User: Which surface of the target does this nanobody cover? The target is a bacterial HIT-like protein.

Target sequence: MSSIFTKIINGEIPSYKIYENEKVYAFLDIHPATRGHTLVVPKIEVDYFADVPADYATALMTAAQTISKALDQATGCKRTQLIIAGRDVPHTHIHLIPSENIGDIRTSDTLTFSDEEMEDIQEKIIAFL

Starting nanobody sequence: EVQLVESGGGLVQPGRSLTLSCAASGFTISTYRMGWYRQAPGKQRELVAAIRRRNINYIDSVRGRFTISRDNAKNSIYLQMNSLRPEDTALYYCARVKIDWYYDSSADYWGQGTQVTVSS

The predicted pose of the binder on its target:
Amino acid sequence: MSSIFTKIINGEIPSYKIYENEKVYAFLDIHPATRGHTLVVPKIEVDYFADVPADYATALMTAAQTISKALDQATGCKRTQLIIAGRDVPHTHIHLIPSENIGDIRTSDTLTFSDEEMEDIQEKIIAFL
Amino acid sequence: EVQLVESGGGLVQPGRSLTLSCAASGFTISTYRMGWYRQAPGKQRELVAAIRRRNINYIDSVRGRFTISRDNAKNSIYLQMNSLRPEDTALYYCARVKIDWYYDSSADYWGQGTQVTVSS
Repeated sequence: MSSIFTKIINGEIPSYKIYENEKVYAFLDIHPATRGHTLVVPKIEVDYFADVPADYATALMTAAQTISKALDQATGCKRTQLIIAGRDVPHTHIHLIPSENIGDIRTSDTLTFSDEEMEDIQEKIIAFL
Repeated sequence: EVQLVESGGGLVQPGRSLTLSCAASGFTISTYRMGWYRQAPGKQRELVAAIRRRNINYIDSVRGRFTISRDNAKNSIYLQMNSLRPEDTALYYCARVKIDWYYDSSADYWGQGTQVTVSS
């Protein structure tokens, strides 16, 4: 059975797409910790980050750097923080969280945005990619 | 009160094209995510394409062959289906779509469906 992130990658579940290449797909978290909170996932279904093949791990980190610069510019945040926790969905995902404070990485304290607000930040991020 | 009425289905040969239409009433489509789902015999209903403003999503199997579009003045959405294959045979539904990661996909209103049959 495919993970929900695999379904997002192949279009079975719609998403606010940010970035895509051969190995990586990135999209907005719909339960964001902060405005612009982005998930970066490998296009292979591997649960635990430590088990991710090296070429995918490299592609993930390269994409995360590119997207983080776009997030900083789109949100005006102090700095985008990166976390890999991996317990909610059995598919490796990097959280990129535009942040003012270290504590902003708490993914259990989520915000709600309308579709319109999500599309607005999506468009701003893409403009800086 | 809310109604979604599909049209444009039919029997076609592989490689040909069809255009599906969906007329909405009881709400204004421009402020909602609209989409097409399909259900083949013995299969679960699956999202095919969705559109809101400039955000467009397609399932991989139709990317590059199908195009979803919207006409706000007619309160309608369309699905242009090119290069049809037998595996595209299904009952096609117009829907008002919500993004929800915790379920495959969800919609709060559905049309009655229009049959597309691609004979091999």

Advisor: It covers a loop running from Gly11 to Tyr16 and the surfaces that flank it. One is a largely hydrophobic patch that includes target Ile4, Phe5, Ile8, Phe27 and Ile30, which CDR3 reaches. The other is an acidic helix bearing Asp115, Glu119 and Glu123, faced by arginines from CDR1 and CDR2. Residues are numbered sequentially along each chain, without an antibody scheme. All the structures and binding outcomes discussed here are computed, and none is measured.

User: The first step is Ile59Leu in CDR2, where the isoleucine rests against target Glu12. What happens?

Advisor: It scores above the starting design, so Leu59 enters the parent sequence. The leucine lies against the same glutamate, and the contacts alone don't explain the gain. Moving the branch point farther from the backbone may let a side chain of the same size sit more comfortably.

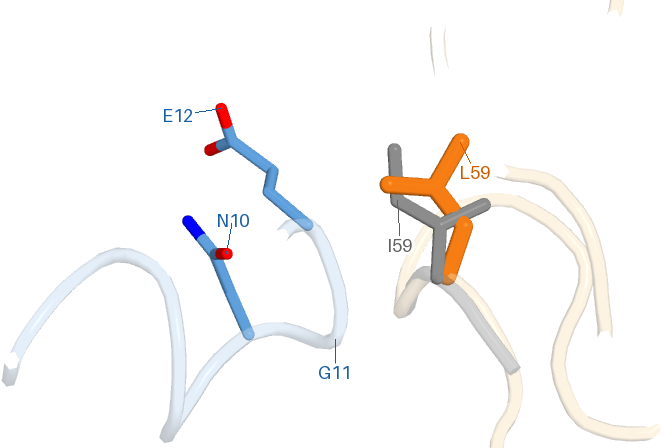
Ile59Leu beside target Asn10, Gly11 and Glu12, with the old side chain in gray, the new one in orange and target residues in blue. Each close-up shows one of several predicted models, with close polar atoms joined by dashes; only those that persist from model to model count as bonds in the text.

User: What about Leu59Tyr, replacing that leucine next to target Glu12?

Advisor: That brings a large predicted loss, and Leu59 stays. The nanobody can no longer be placed reliably on the target. Since both isoleucine and leucine are accommodated, the longer, rigid aromatic side chain is probably too bulky here.

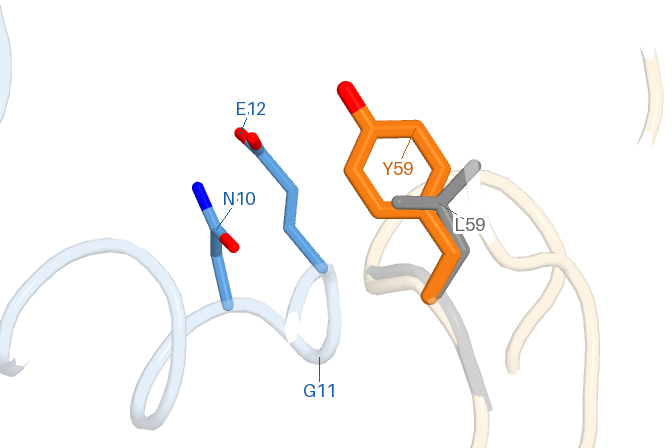
Leu59Tyr shown with target Asn10, Gly11 and Glu12.

User: Binder Asn57, in CDR2, hydrogen-bonds to the backbone of target Gly11 and leans on Pro14. How does Asn57Ser fare?

Advisor: It ranks worse than the parent sequence and is dropped. Serine keeps no consistent contact with the target. Although it can form hydrogen bonds, it is likely too short to reach the loop as the asparagine amide does.

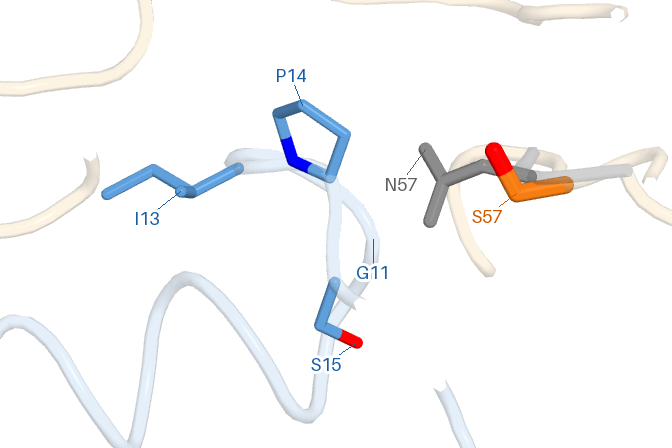
Asn57Ser with target Gly11, Ile13, Pro14 and Ser15.

User: Trp101 in CDR3 sits among target Ile4, Phe5, Ile8, Phe27, Asp29, Ile30 and Leu39. What does Trp101Lys do?

Advisor: Predicted affinity is about unchanged, and the parent sequence keeps Trp101. The lysine lies against target His31 instead, while binder Tyr103 picks up target Ile4. Elsewhere, binder Arg33 loses its salt bridge to Glu119, binder Ile99 loses contact with Ser15, and binder Arg63 comes near the like-charged target Lys17. Tyr103 may partly compensate, but the contacts don't really explain why giving up so much hydrophobic packing costs so little.

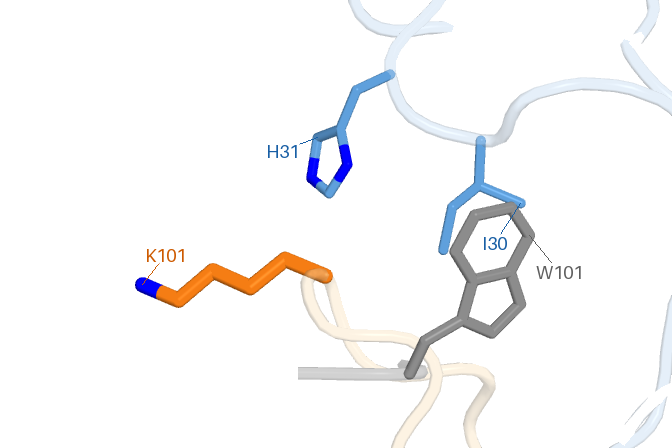
Trp101Lys near target Ile30 and His31, with the old binder laid onto the new pose.

User: Its CDR3 neighbour Asp100 only grazes target Ile30. How does Asp100Asn compare?

Advisor: The mutation is predicted to improve binding and is carried forward with Leu59. Asn100 makes only a glancing contact, with target Ile13, and binder Arg52 gains a contact with target Glu116. Removing a negative charge may help against this acidic target, since the asparagine adds little direct interaction.

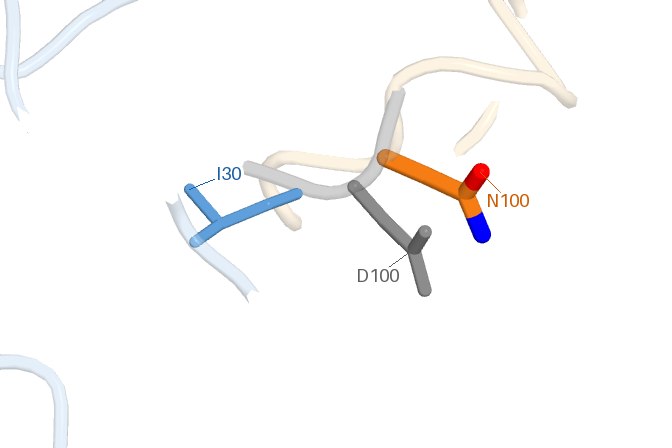
Asp100Asn alongside target Ile30.

User: In CDR1, Arg33 forms salt bridges with target Asp115 and Glu119. What comes of Arg33Lys?

Advisor: It scores far below the parent sequence and is not kept. No dependable binding arrangement emerges. A positive charge alone is apparently not enough here, and lysine may lack something that arginine's broad, flat, hydrogen-bonding end provides.

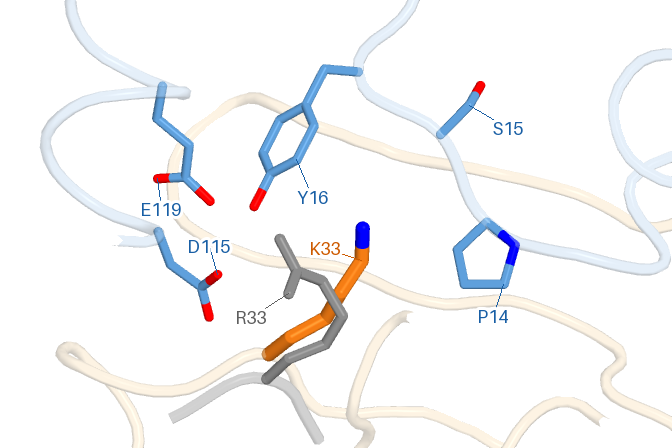
Arg33Lys with target Pro14, Tyr16, Asp115 and Glu119.

User: Tyr58 in CDR2 just brushes target Asn10 and Gly11. And if the step is Tyr58Arg?

Advisor: Predicted affinity decreases, so Tyr58 remains. Arginine skims the same residues, but over in CDR3, Ile99 loses its contact with target Ile30. The tyrosine may support the nanobody's own structure or its angle of approach, as the local contacts offer no explanation.

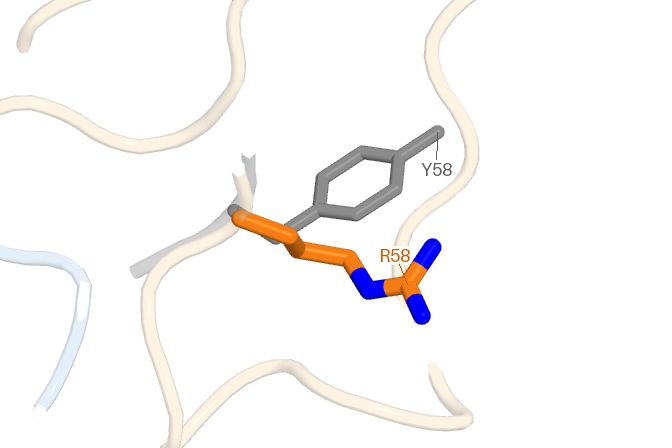
Tyr58Arg, with no target residue close enough to be drawn.

User: Asp104 in CDR3 has a salt bridge to target Lys7. How does Asp104Tyr rank?

Advisor: About level with the parent sequence, which retains Asp104. The tyrosine finds no lasting partner on the target. This suggests that the salt bridge contributes little, as is common for charge pairs exposed to water.

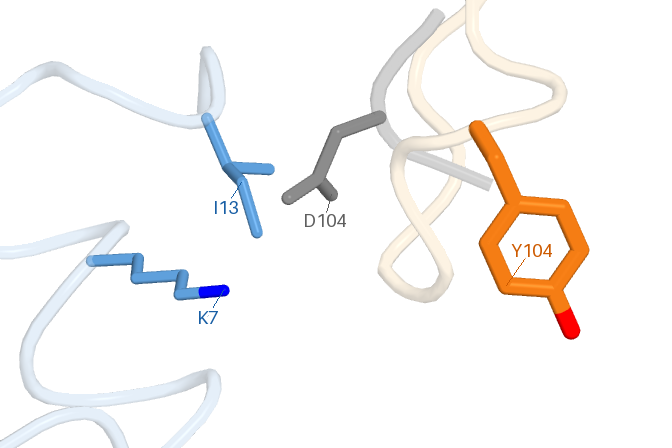
Asp104Tyr near target Lys7 and Ile13.

User: Asn55 in CDR2 lies against target Glu119 and hydrogen-bonds to Gln122. What is the effect of Asn55Ser?

Advisor: A predicted loss, so the asparagine stays. Serine makes only faint contact with those two helix residues, and the hydrogen bond is gone. The amide probably has a reach and geometry that suit this spot better than a short hydroxyl side chain.

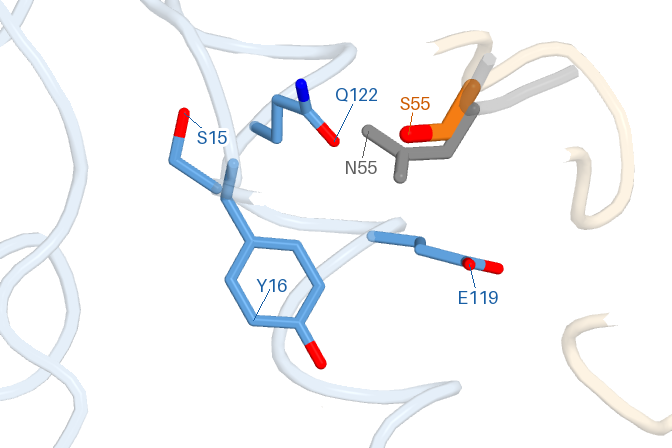
Asn55Ser with target Ser15, Tyr16, Glu119 and Gln122.

User: How about Asn55Lys, starting from the same contacts with target Glu119 and Gln122?

Advisor: It ranks far worse and is discarded. Lysine reaches target Glu123 and forms a salt bridge, but gives up the asparagine's contacts. Binder Arg53 gains a salt bridge to target Glu116 as binder Arg52 loses touch with that residue, and binder Glu46 ends up near target Glu12, another negative charge. The new charge pairs seemingly cannot repay the lost hydrogen bond and the shifted interface.

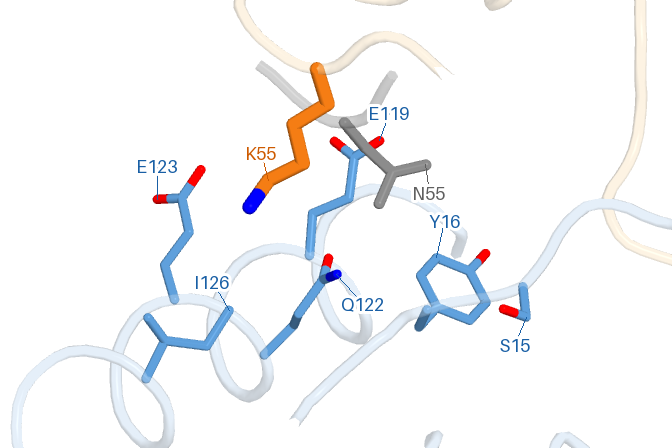
Asn55Lys with target Tyr16, Glu119, Gln122, Glu123 and Ile126.

User: Val97 in CDR3 has only marginal contact with target Pro14. What follows from Val97Asp?

Advisor: Predicted affinity decreases sharply, and Val97 is retained. The complex has no trustworthy modelled arrangement. A likely cause is the cost of putting a charge in a sheltered, nonpolar spot at the base of CDR3, which could disturb the loop.

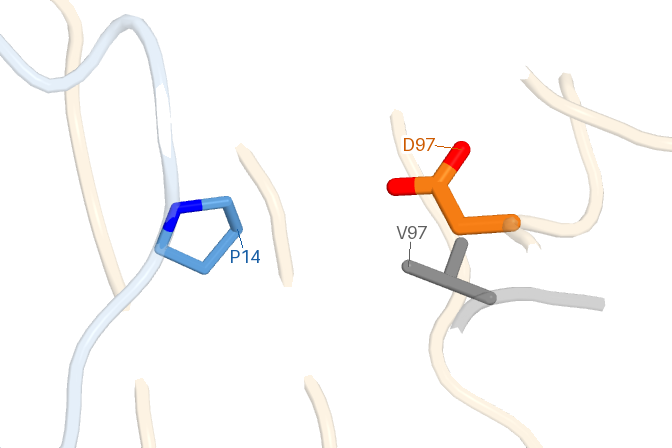
Val97Asp next to target Pro14.

User: Back at binder Asn57, with its hydrogen bond to the target Gly11 backbone and its contact with Pro14, what does Asn57Tyr give?

Advisor: It is predicted to impair binding severely, leaving the parent sequence as it is. The nanobody's placement becomes uncertain. Taken with the serine result, this suggests a size requirement: serine falls short of the target loop, while tyrosine probably crowds it.

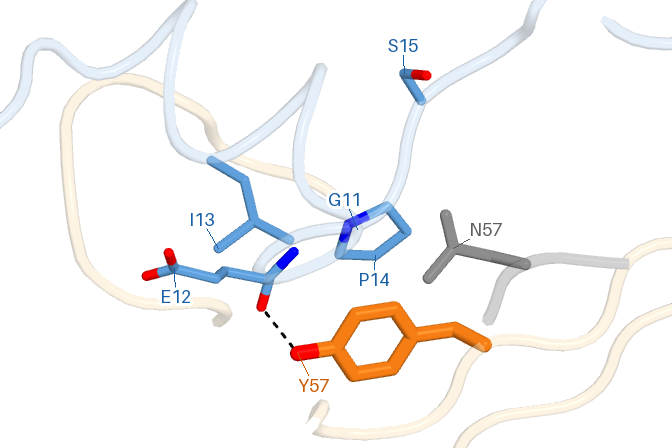
Asn57Tyr beside the target stretch from Gly11 to Ser15.

User: What about Arg33Trp, at the CDR1 arginine that pairs with target Asp115 and Glu119?

Advisor: That is a large predicted gain, and Trp33 joins Leu59 and Asn100 in the parent sequence. The tryptophan settles against target Pro14 and Tyr16 and hydrogen-bonds to Tyr16. Binder Ala50 also gains contact with Pro14, while binder Arg52 loses its contact with target Glu116.

Covering the proline and tyrosine rings is probably worth more than the old salt bridges, which compete with water. Tryptophan and arginine both have a flat group that can donate a hydrogen bond, which may be why each outranks lysine.

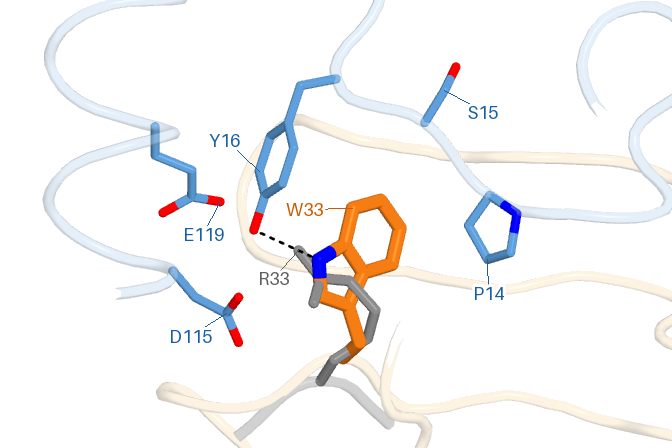
Arg33Trp with target Pro14, Tyr16, Asp115 and Glu119.

User: With Trp33 in place, binder Asn55 still hydrogen-bonds to target Gln122. How does Asn55Ser do in this setting?

Advisor: It scores far below the new parent sequence and is dropped again. This time serine hydrogen-bonds to both target Glu119 and Gln122, including a bond to Glu119 that involves backbone, so the contacts don't account for the loss. Bringing a shorter side chain within reach might strain the fit elsewhere.

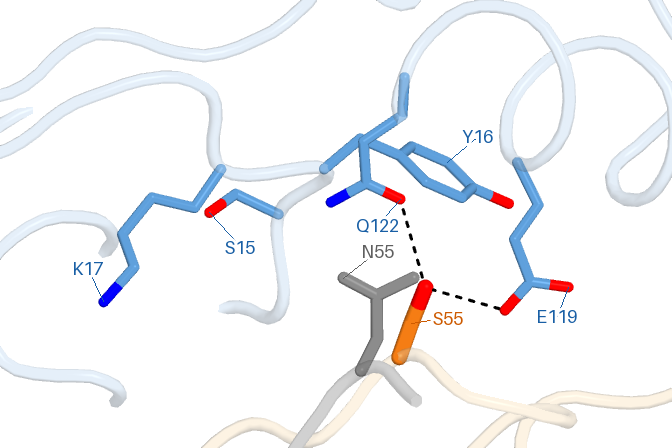
Asn55Ser with target Tyr16, Lys17, Glu119 and Gln122.

User: Tyr102 in CDR3 touches target Ile4 and His31. What is predicted for Tyr102Phe?

Advisor: Essentially no change, and Tyr102 stays. Phenylalanine holds on to Ile4 but not His31, so the hydroxyl and the histidine contact both appear dispensable.

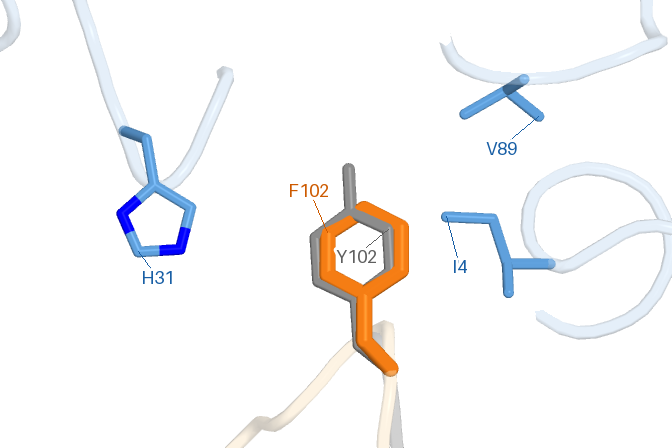
Tyr102Phe near target Ile4, His31 and Val89.

User: And Asn55Tyr, replacing the binder's hydrogen-bond partner for target Gln122?

Advisor: It ranks far worse, so Asn55 is kept. The prediction settles on no reliable complex. The ring may be too large for the space between the target's loop and helix, and serine, lysine and tyrosine all seem to be poor substitutes for a compact amide.

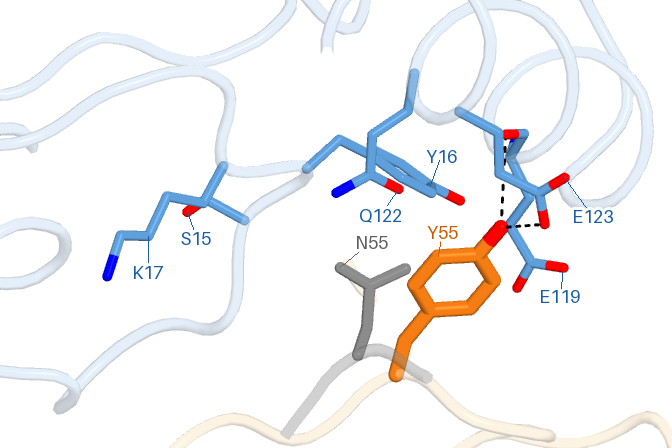
Asn55Tyr with target Tyr16, Lys17, Glu119, Gln122 and Glu123.

User: Which design comes out best overall?

Advisor: The one carrying Arg33Trp/Ile59Leu/Asp100Asn. It scores far above the starting nanobody, and its interface is predicted with confidence.

Final sequence: EVQLVESGGGLVQPGRSLTLSCAASGFTISTYWMGWYRQAPGKQRELVAAIRRRNINYLDSVRGRFTISRDNAKNSIYLQMNSLRPEDTALYYCARVKINWYYDSSADYWGQGTQVTVSS

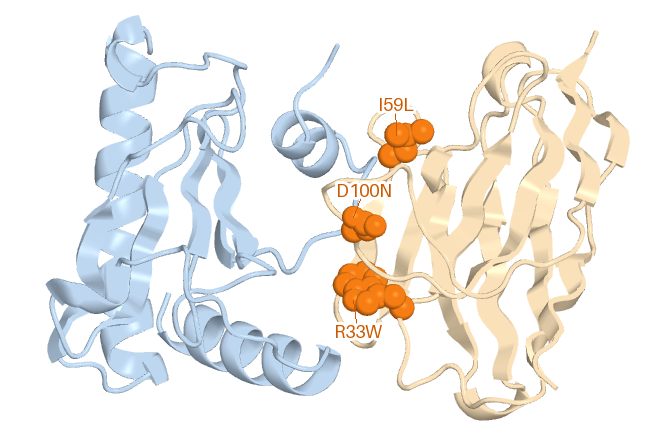
The whole final complex, with the target in pale blue, the binder in pale orange and the side chains that differ from the start as orange spheres.

User: So what does this target want from a binder?

Advisor: The predictions favor a close fit around the target loop that holds Pro14 and Tyr16. That means tryptophan at binder position 33, with Leu47, Ala50 and Ile99 also gathered around the proline. Along the same loop, they favor asparagine at binder position 57 to reach the Gly11 backbone, and leucine at 59 against Glu12.

At the acidic helix, they favor asparagine at binder position 55, hydrogen-bonded to target Gln122. Binder Arg52, Arg53 and Arg54 supply salt bridges to Glu119 and Glu123, though no step tests them. In CDR3, neutral asparagine is preferred to aspartate at 100. Binder Trp101 and Tyr102 cover the hydrophobic patch, yet these positions and 104 each tolerate the one replacement tried.

The predictions argue against tyrosine at binder positions 55, 57 and 59, serine at 55 and 57, lysine at 33 and 55, arginine at 58 and aspartate at 97. Even on this acidic surface, predicted binding seems to depend more on side-chain shape and fit than on added positive charge.